Mutations in a minibinder designed against a Vibrio ParB/Srx domain

The target was a ParB/Srx family N-terminal domain-containing protein from Vibrio.

Target sequence: MQNHLIITDQERSDDVEIISVDKLREFYNPFSAWFELMGSPITKEEVFACIEAGEAELVFTELFTQADKFTEEQANKARKNHIKKIAYFVVNGFRDPIDVECLDSDDFRINDGNHRLCAAIILGYTHIKAYLGGFLDCAYEAELLTES

Starting minibinder: MKLYIPMSLKTLLFILVQAFRVFKRLNGPPDEPLTLHVWLDGDDMTIESQYGNVVKARRDGKNAVIEEIDMEEEDAKEFRELILEEVFKFFNN

In silico complex, binder last:
């Protein structure tokens, strides 16, 4: 059975919004952001162990190959790098807003900032700075925003 | 050459939407919004922009495979680079 979808772009605001972490978590788990690669969510315990070991580090993961299937070794390396980045933000803090795409009233994606959102959750933040794109009415309906 | 990316077709759709947004911003009229038509048929996906640019992909196990980028040659080269940039961003976002 074929499905046909039409996607139209929406205006993006340049304004930084303050959004609810708890409400965003009802629809999106940043600890699972790379689940397809890693097979399981990153745990808070893994982040704490990384901090304890002094291994927090702002690193980048290059996971893409054109010719080869992704190996278990590459997946494990990627997992470690993501844990290091989350740990880095827990230890050092962060300033930059995350970037959230509002696709539907129950469908939100992170264009950028999964590690910072994980760190915010670990640190117990109730709110986080974000740029919002897509269908902004959906953010109000989901109570990510509570005032204009 | 085909691109093998370790993600679902749904996640690849998100990546391709971002690539089309950037491509339209760089090359398209600034006063028109992007419109994409997406067809999903089992393990196959086709995306077509309002300008007739087409990308075809399919699921192959744990990978999404970009089979075809049907655009003018120079546009296809640019679009492929944009896909790779968006994949890199996704795996580091």

All structures and binding outcomes described here came from computation, not measurement.

The first candidate carried L36A, in the binder's second strand, where Leu36 formed a backbone hydrogen bond with target Ile7. Predicted binding was essentially unchanged, and the starting design remained the current lead. Alanine only grazed target Leu5 and Ile6, and the bond to Ile7 was no longer seen, so that link appeared dispensable on its own.

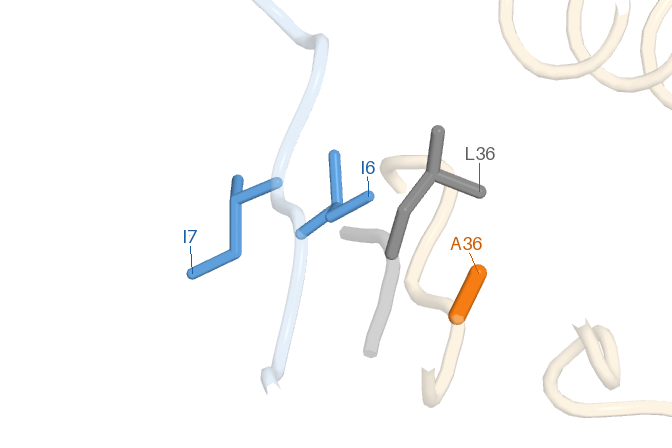
L36A beside target Ile6 and Ile7, with the old side chain in gray, the new one in orange and target residues in blue. These views use one predicted model apiece and draw its polar contacts as dashes; the text goes by what most predictions agree on, which may be fewer bonds.

L34A/F91K changed two separate regions of the binder. Leu34, in the second strand, packed against target Asp9 and paired with its backbone, while Phe91, in the second helix, rested on target Leu37 and Leu63 and made a backbone hydrogen bond to His82. Predicted affinity fell, and no reliable binding arrangement emerged. Placing a charge among leucines was a plausible cost, but the shortening of residue 34 could also have contributed.

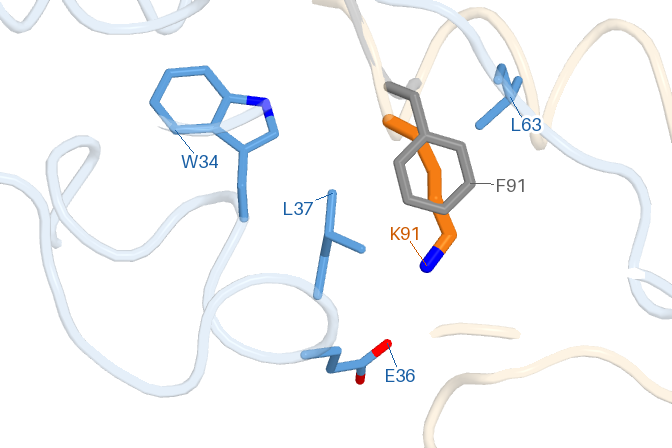
F91K with target Trp34, Glu36, Leu37 and Leu63.

In Y4T/V38S, the first mutation replaced a tyrosine in the binder's first strand that brushed target Phe64, Thr65 and Gln66. The second replaced a valine whose backbone paired with target Leu5. The combination was computed to be neutral. Thr4 packed on target Ala67, and Ser38 kept the pairing, consistent with a bond that needs only main-chain atoms.

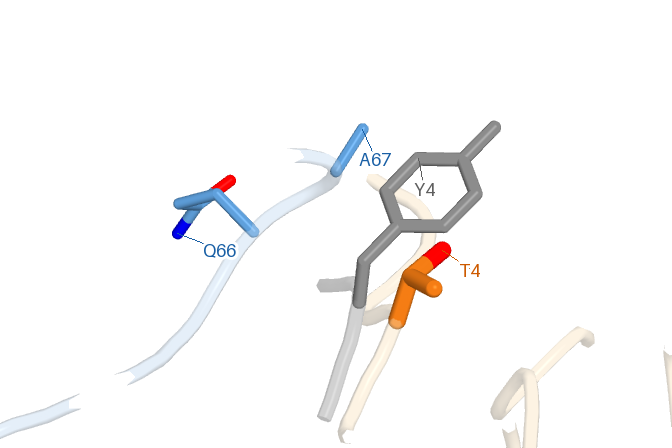
Y4T with target Gln66 and Ala67.

The next candidate was L40N/N92L. Binder Leu40 paired with the backbone of target Asn3, and Asn92, near the binder's C terminus, packed on target Phe60 and Thr61 and hydrogen-bonded to Thr61 and Lys85. Predicted binding was weaker, and the binder could not be placed with confidence. Leucine cannot reproduce the hydrogen bonds of an asparagine side chain, and asparagine is poorly suited to strands, so either mutation might have been responsible.

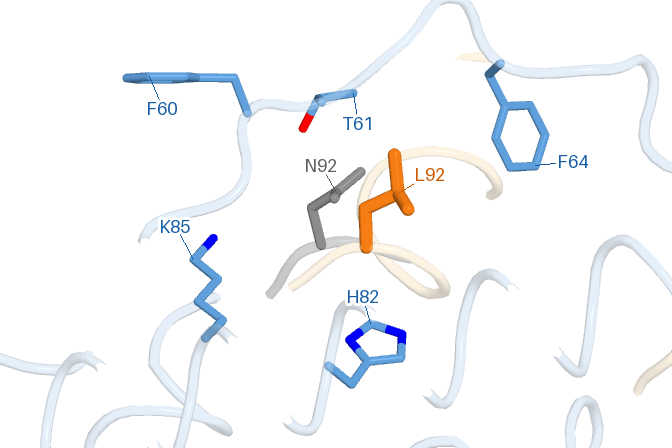
N92L with target Phe60, Thr61, Phe64, His82 and Lys85.

L3F/F88D altered binder Leu3, which lay against target Gln66, and Phe88, which packed on target Phe60 from the second helix. Predicted affinity held level. Phe3 made no lasting contact, whereas Asp88 lay against target Phe64. The tolerance of so different a side chain suggested that the aromatic contact at position 88 was not essential.

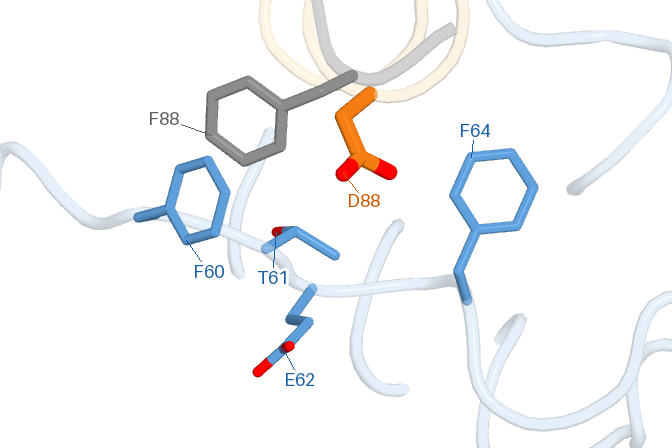
F88D with target Phe60, Thr61, Glu62 and Phe64.

L3E put an acid in place of the same binder leucine next to target Gln66. Predicted binding was neither stronger nor weaker. The glutamate made only glancing contact with target Thr65, as might be expected of a peripheral position where a charge can remain in water.

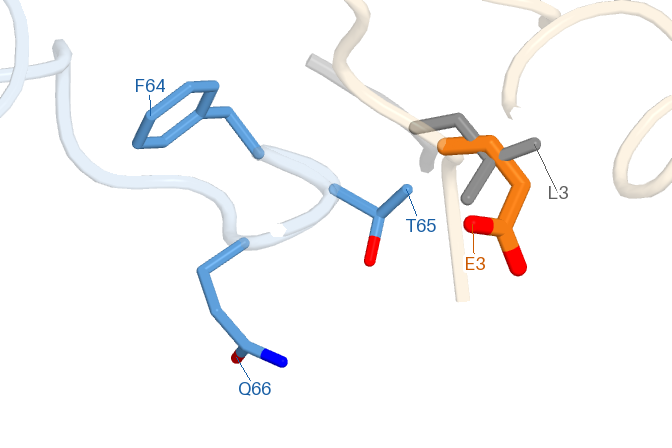
L3E with target Phe64, Thr65 and Gln66.

F14G/F90M removed a ring from each binder helix. Phe14 had packed on target Arg109 and Asn111, and Phe90 had made a backbone hydrogen bond to target Trp34. The pair was computed to be unfavorable and gave no dependable model of the complex. Glycine may have loosened the first helix, or methionine may have fitted poorly beside the tryptophan; the two effects could not be separated.

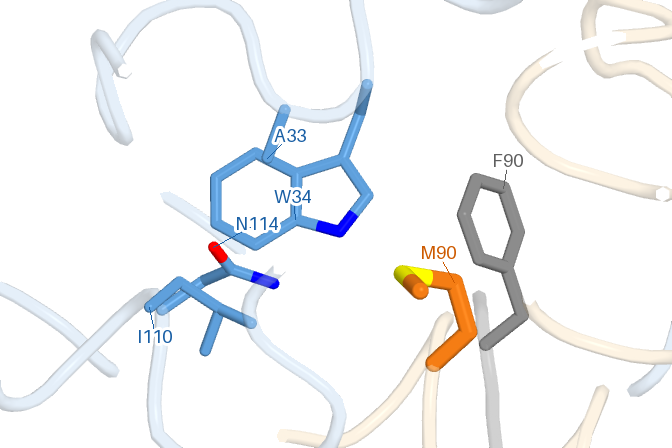
F90M with target Ala33, Trp34, Ile110 and Asn114.

L3F/F91Y again replaced the binder leucine beside target Gln66, and added a hydroxyl to the ring that sat on target Leu37 and Leu63. Predicted affinity stayed about the same. Phe3 again found no steady partner, while Tyr91 packed on target Leu37 and Phe64 and retained the backbone bond to His82. Keeping an aromatic ring probably preserved the fit to this hydrophobic patch.

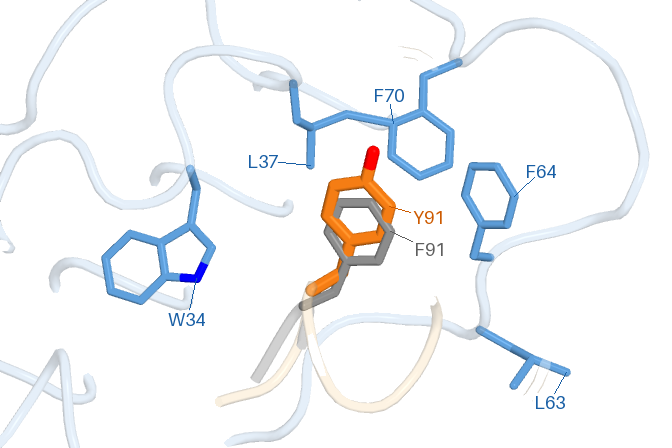
F91Y with target Trp34, Leu37, Leu63, Phe64 and Phe70.

L40I exchanged the binder leucine paired with target Asn3 for its isomer. The mutation was computed to make little difference. Isoleucine kept the backbone hydrogen bond, in keeping with the preference of beta-branched residues for strands.

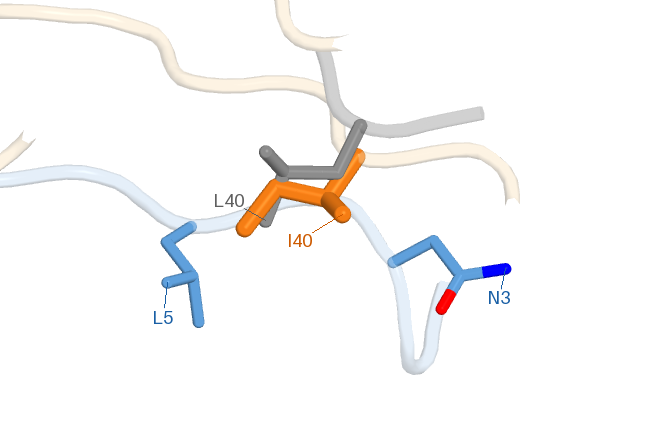
L40I with target Asn3 and Leu5.

G28Y introduced a large side chain into a binder loop that had no consistent contact with the target. Predicted binding did not change appreciably. The tyrosine also stayed clear of the target, which likely explained its lack of effect.

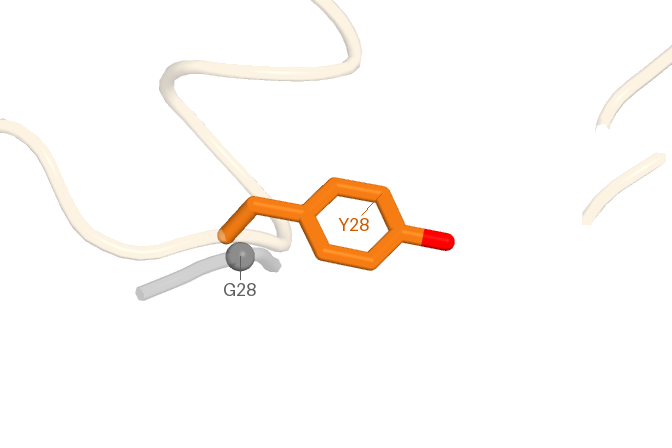
G28Y, with no target residue near enough to be drawn.

K10Q/N63W neutralized binder Lys10, which sat in the first helix near the like charge of target Arg109, and enlarged Asn63, a fifth-strand residue with no steady target contact. Predicted affinity neither rose nor fell, so the starting design was still the current lead. Gln10 skimmed Arg109, and Trp63 reached target Lys69. Removing a possible repulsion and adding a contact thus brought no evident net benefit.

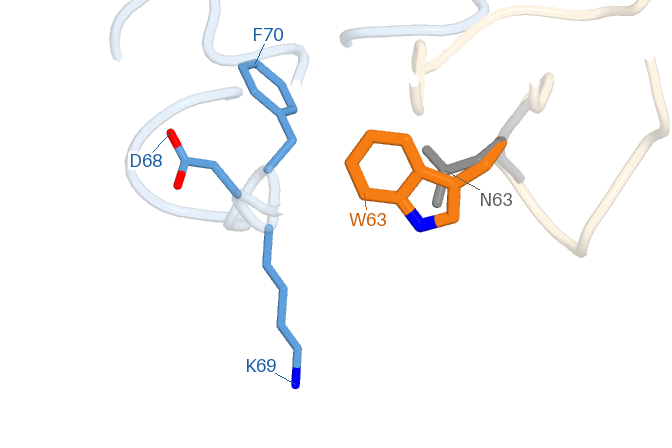
N63W with target Asp68, Lys69 and Phe70.

F14A/N63Y trimmed the binder phenylalanine lying on target Arg109 and Asn111 and gave the unengaged Asn63 a phenolic ring. Predicted affinity rose sharply, and this candidate became the current lead. Ala14 still touched Arg109, while Tyr63 packed on target Lys69 and hydrogen-bonded to the backbone of Phe70. Elsewhere, binder Lys10 gained a salt bridge to target Asp107, and binder Phe90 and Phe91 both packed on target Trp34. Alanine may have let the helix settle closer while keeping it more stable than glycine would, and tyrosine may have supplied a bond that tryptophan had not. The gain could be assigned only to the pair.

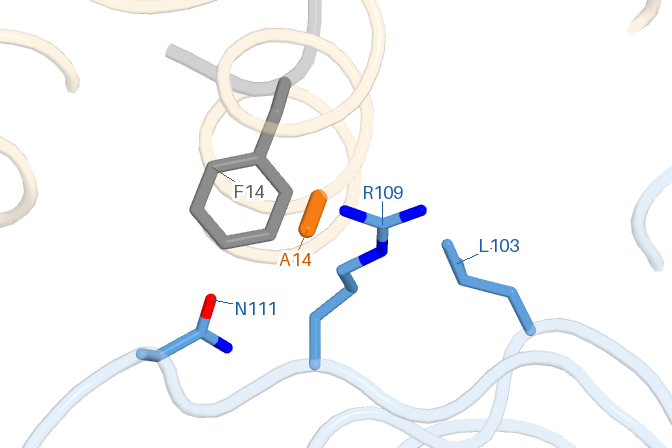
F14A with target Leu103, Arg109 and Asn111.

E78Q/I83V made two conservative changes in the second helix of the new lead, at positions without steady target contacts. Predicted binding was stronger, and both mutations were carried forward. Neither new residue engaged the target, although binder Gln18 gained a hydrogen bond to target Arg12 and binder Lys62 came to rest on target Leu37. The effect was presumably indirect, and the contacts did not reveal its cause.

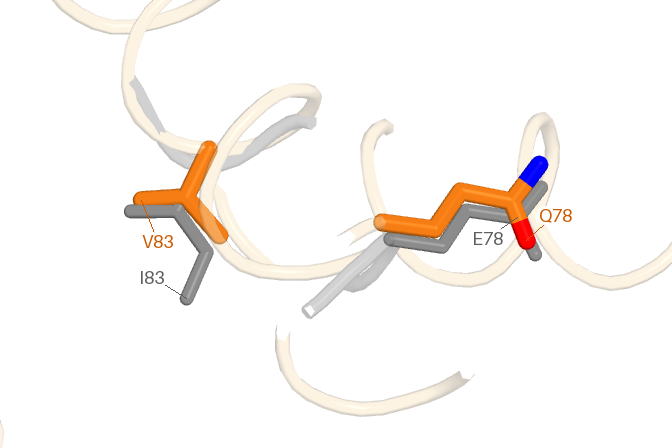
E78Q/I83V, with no target residue close enough to appear.

R21L replaced an arginine in the binder's first helix that formed salt bridges with target Asp9 and Glu101 but also lay against the positively charged Arg12. Predicted affinity was little altered, and the mutation was not kept. Leucine just reached target Gln10 and Arg12, and the hydrogen bonds from binder Ser8 and Thr11 to target Glu36 disappeared. Relief of repulsion, together with new backbone pairing between binder Tyr4 and target Thr65, may have offset the losses.

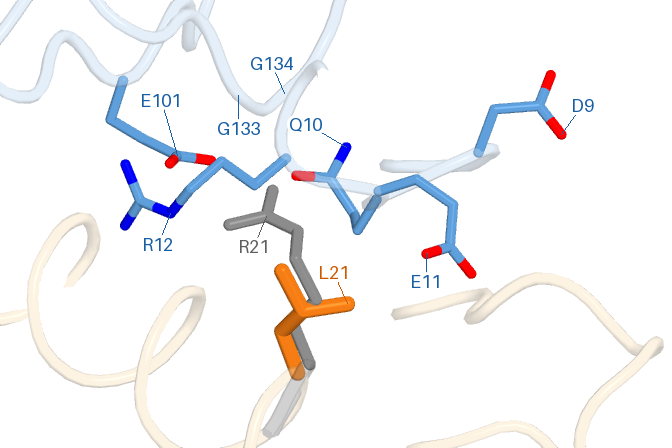
R21L with target Asp9, Gln10, Glu11, Arg12 and Glu101.

Y4R placed a positive charge where binder Tyr4 lightly touched target Phe64 and Gln66 in the current lead. Predicted affinity decreased steeply. Arginine made only marginal contact with target Ala67, Asp68 and Phe70, and the bonds to target Glu36 were lost again, though that loss had accompanied R21L without penalty. Since threonine had been tolerated in the starting design, a long, charged side chain seemed a likelier problem than the missing ring. The contacts did not account for the size of the drop.

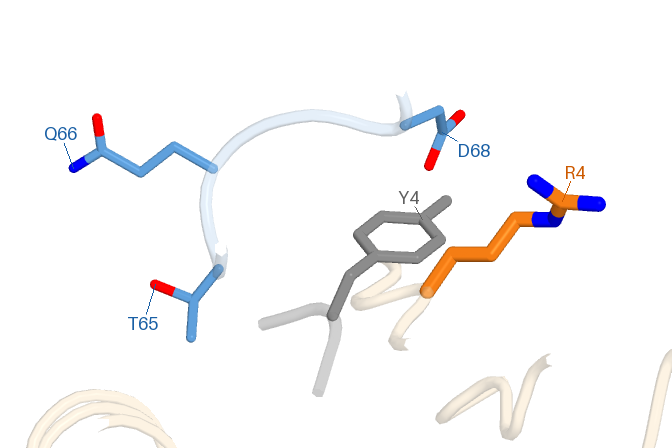
Y4R with target Thr65, Gln66 and Asp68.

H37N changed a second-strand binder histidine that hydrogen-bonded to target His4 and packed on Ile6. The mutation was computed to be favorable and joined the current lead. Asn37 kept a hydrogen bond to His4 and packed against it, so the smaller amide may have fitted better beside the paired strands. Binder Tyr4 and Pro6 gained packing on target Ala67 and Leu37, respectively, while the hydrogen bonds to target Glu36 again dropped away.

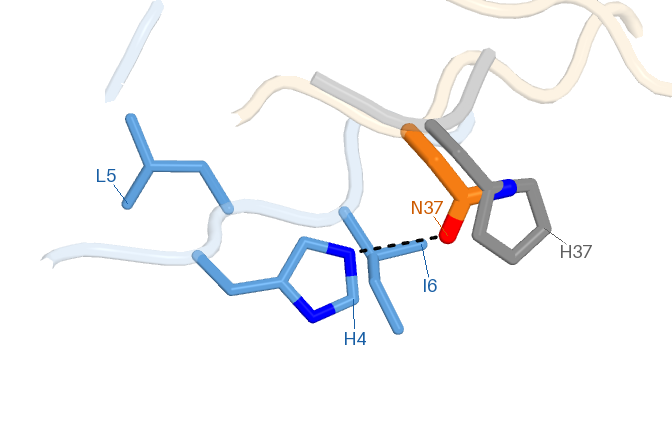
H37N with target His4, Leu5 and Ile6.

K2R/F90V altered binder Lys2, which grazed target Thr65 and Ala67, and Phe90, which by then packed on target Ala33 and Trp34 and made backbone hydrogen bonds to Trp34 and Asn111. Predicted binding was much weaker, with no trustworthy placement of the binder. Valine offers less surface than phenylalanine and is less suited to a helix, making it a likelier cause than the conservative change at position 2. Neither was tested alone.

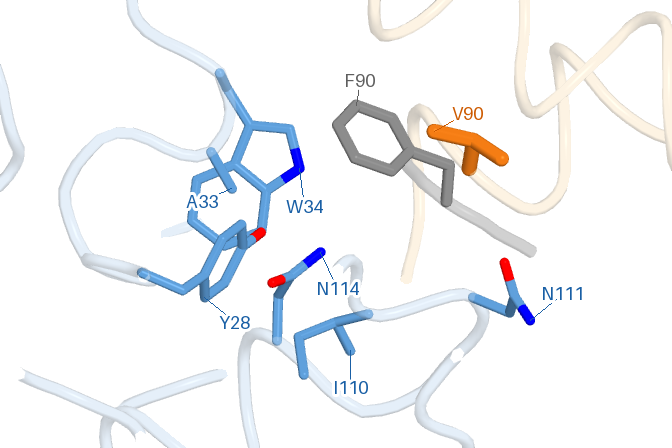
F90V with target Tyr28, Ala33, Trp34, Ile110, Asn111 and Asn114.

A14F/G28Y restored the original ring at binder position 14, where alanine packed on target Glu101 and Arg109 and made a backbone hydrogen bond to Asn111, and revisited the loop glycine that lay away from the target. Predicted affinity fell markedly. Phe14 touched target Glu101, Leu103, Arg109 and Asn111, but the backbone bond was gone and the binder shifted, taking its Pro6 off target Leu37 and Phe64. Tyr28 remained out of contact and had been neutral alone in the starting design, so the likely cause was bulk at position 14 preventing a close approach.

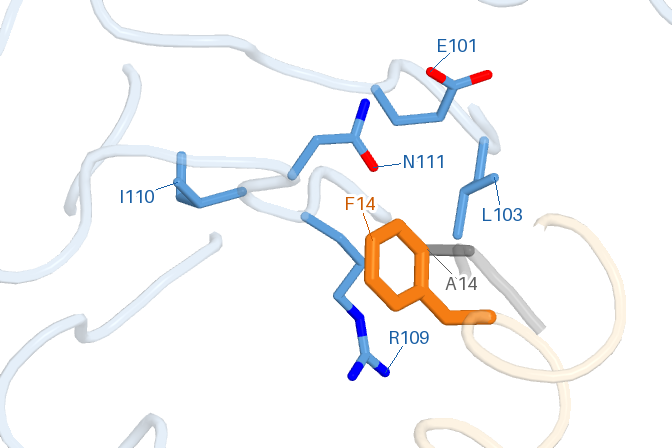
A14F with target Glu101, Leu103, Arg109, Ile110 and Asn111.

The best design was therefore the H37N candidate, which differed from the start by F14A/H37N/N63Y/E78Q/I83V. Its interface was modelled with confidence, and its predicted binding was far stronger than that of the starting design.

Final minibinder: MKLYIPMSLKTLLAILVQAFRVFKRLNGPPDEPLTLNVWLDGDDMTIESQYGNVVKARRDGKYAVIEEIDMEEEDAKQFRELVLEEVFKFFNN

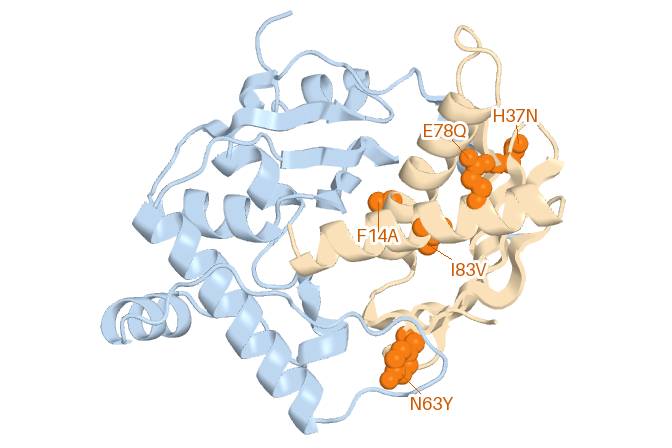
The whole final complex, with the target in pale blue, the binder in pale orange and the side chains that differ from the start as orange spheres.

Taken together, the predictions favored a binder whose second strand paired through positions 34, 36, 38 and 40 with the target backbone from Asp9 to Asn3, with a small amide at position 37 beside target His4. In the first helix they favored alanine at position 14, against target Glu101, Arg109 and Asn111. At the C terminus, the best design kept Phe90 and an aromatic residue at 91 against target Trp34 and its hydrophobic neighbors, and Asn92 bonded to target Thr61 and Lys85, although the evidence for these came from paired mutations. Tyrosine at binder position 63, reaching target Lys69 and Phe70, accompanied the large predicted gain, and Gln78 and Val83 helped as a pair for reasons that remained unclear.

The predictions argued against arginine at binder position 4 and bulk at 14 and, less directly, against glycine at 14, loss of the rings at 90 and 91, and leucine at 92. Binder positions 3, 21, 28 and 88 tolerated the replacements tried, and the hydrogen bonds to target Glu36 appeared expendable.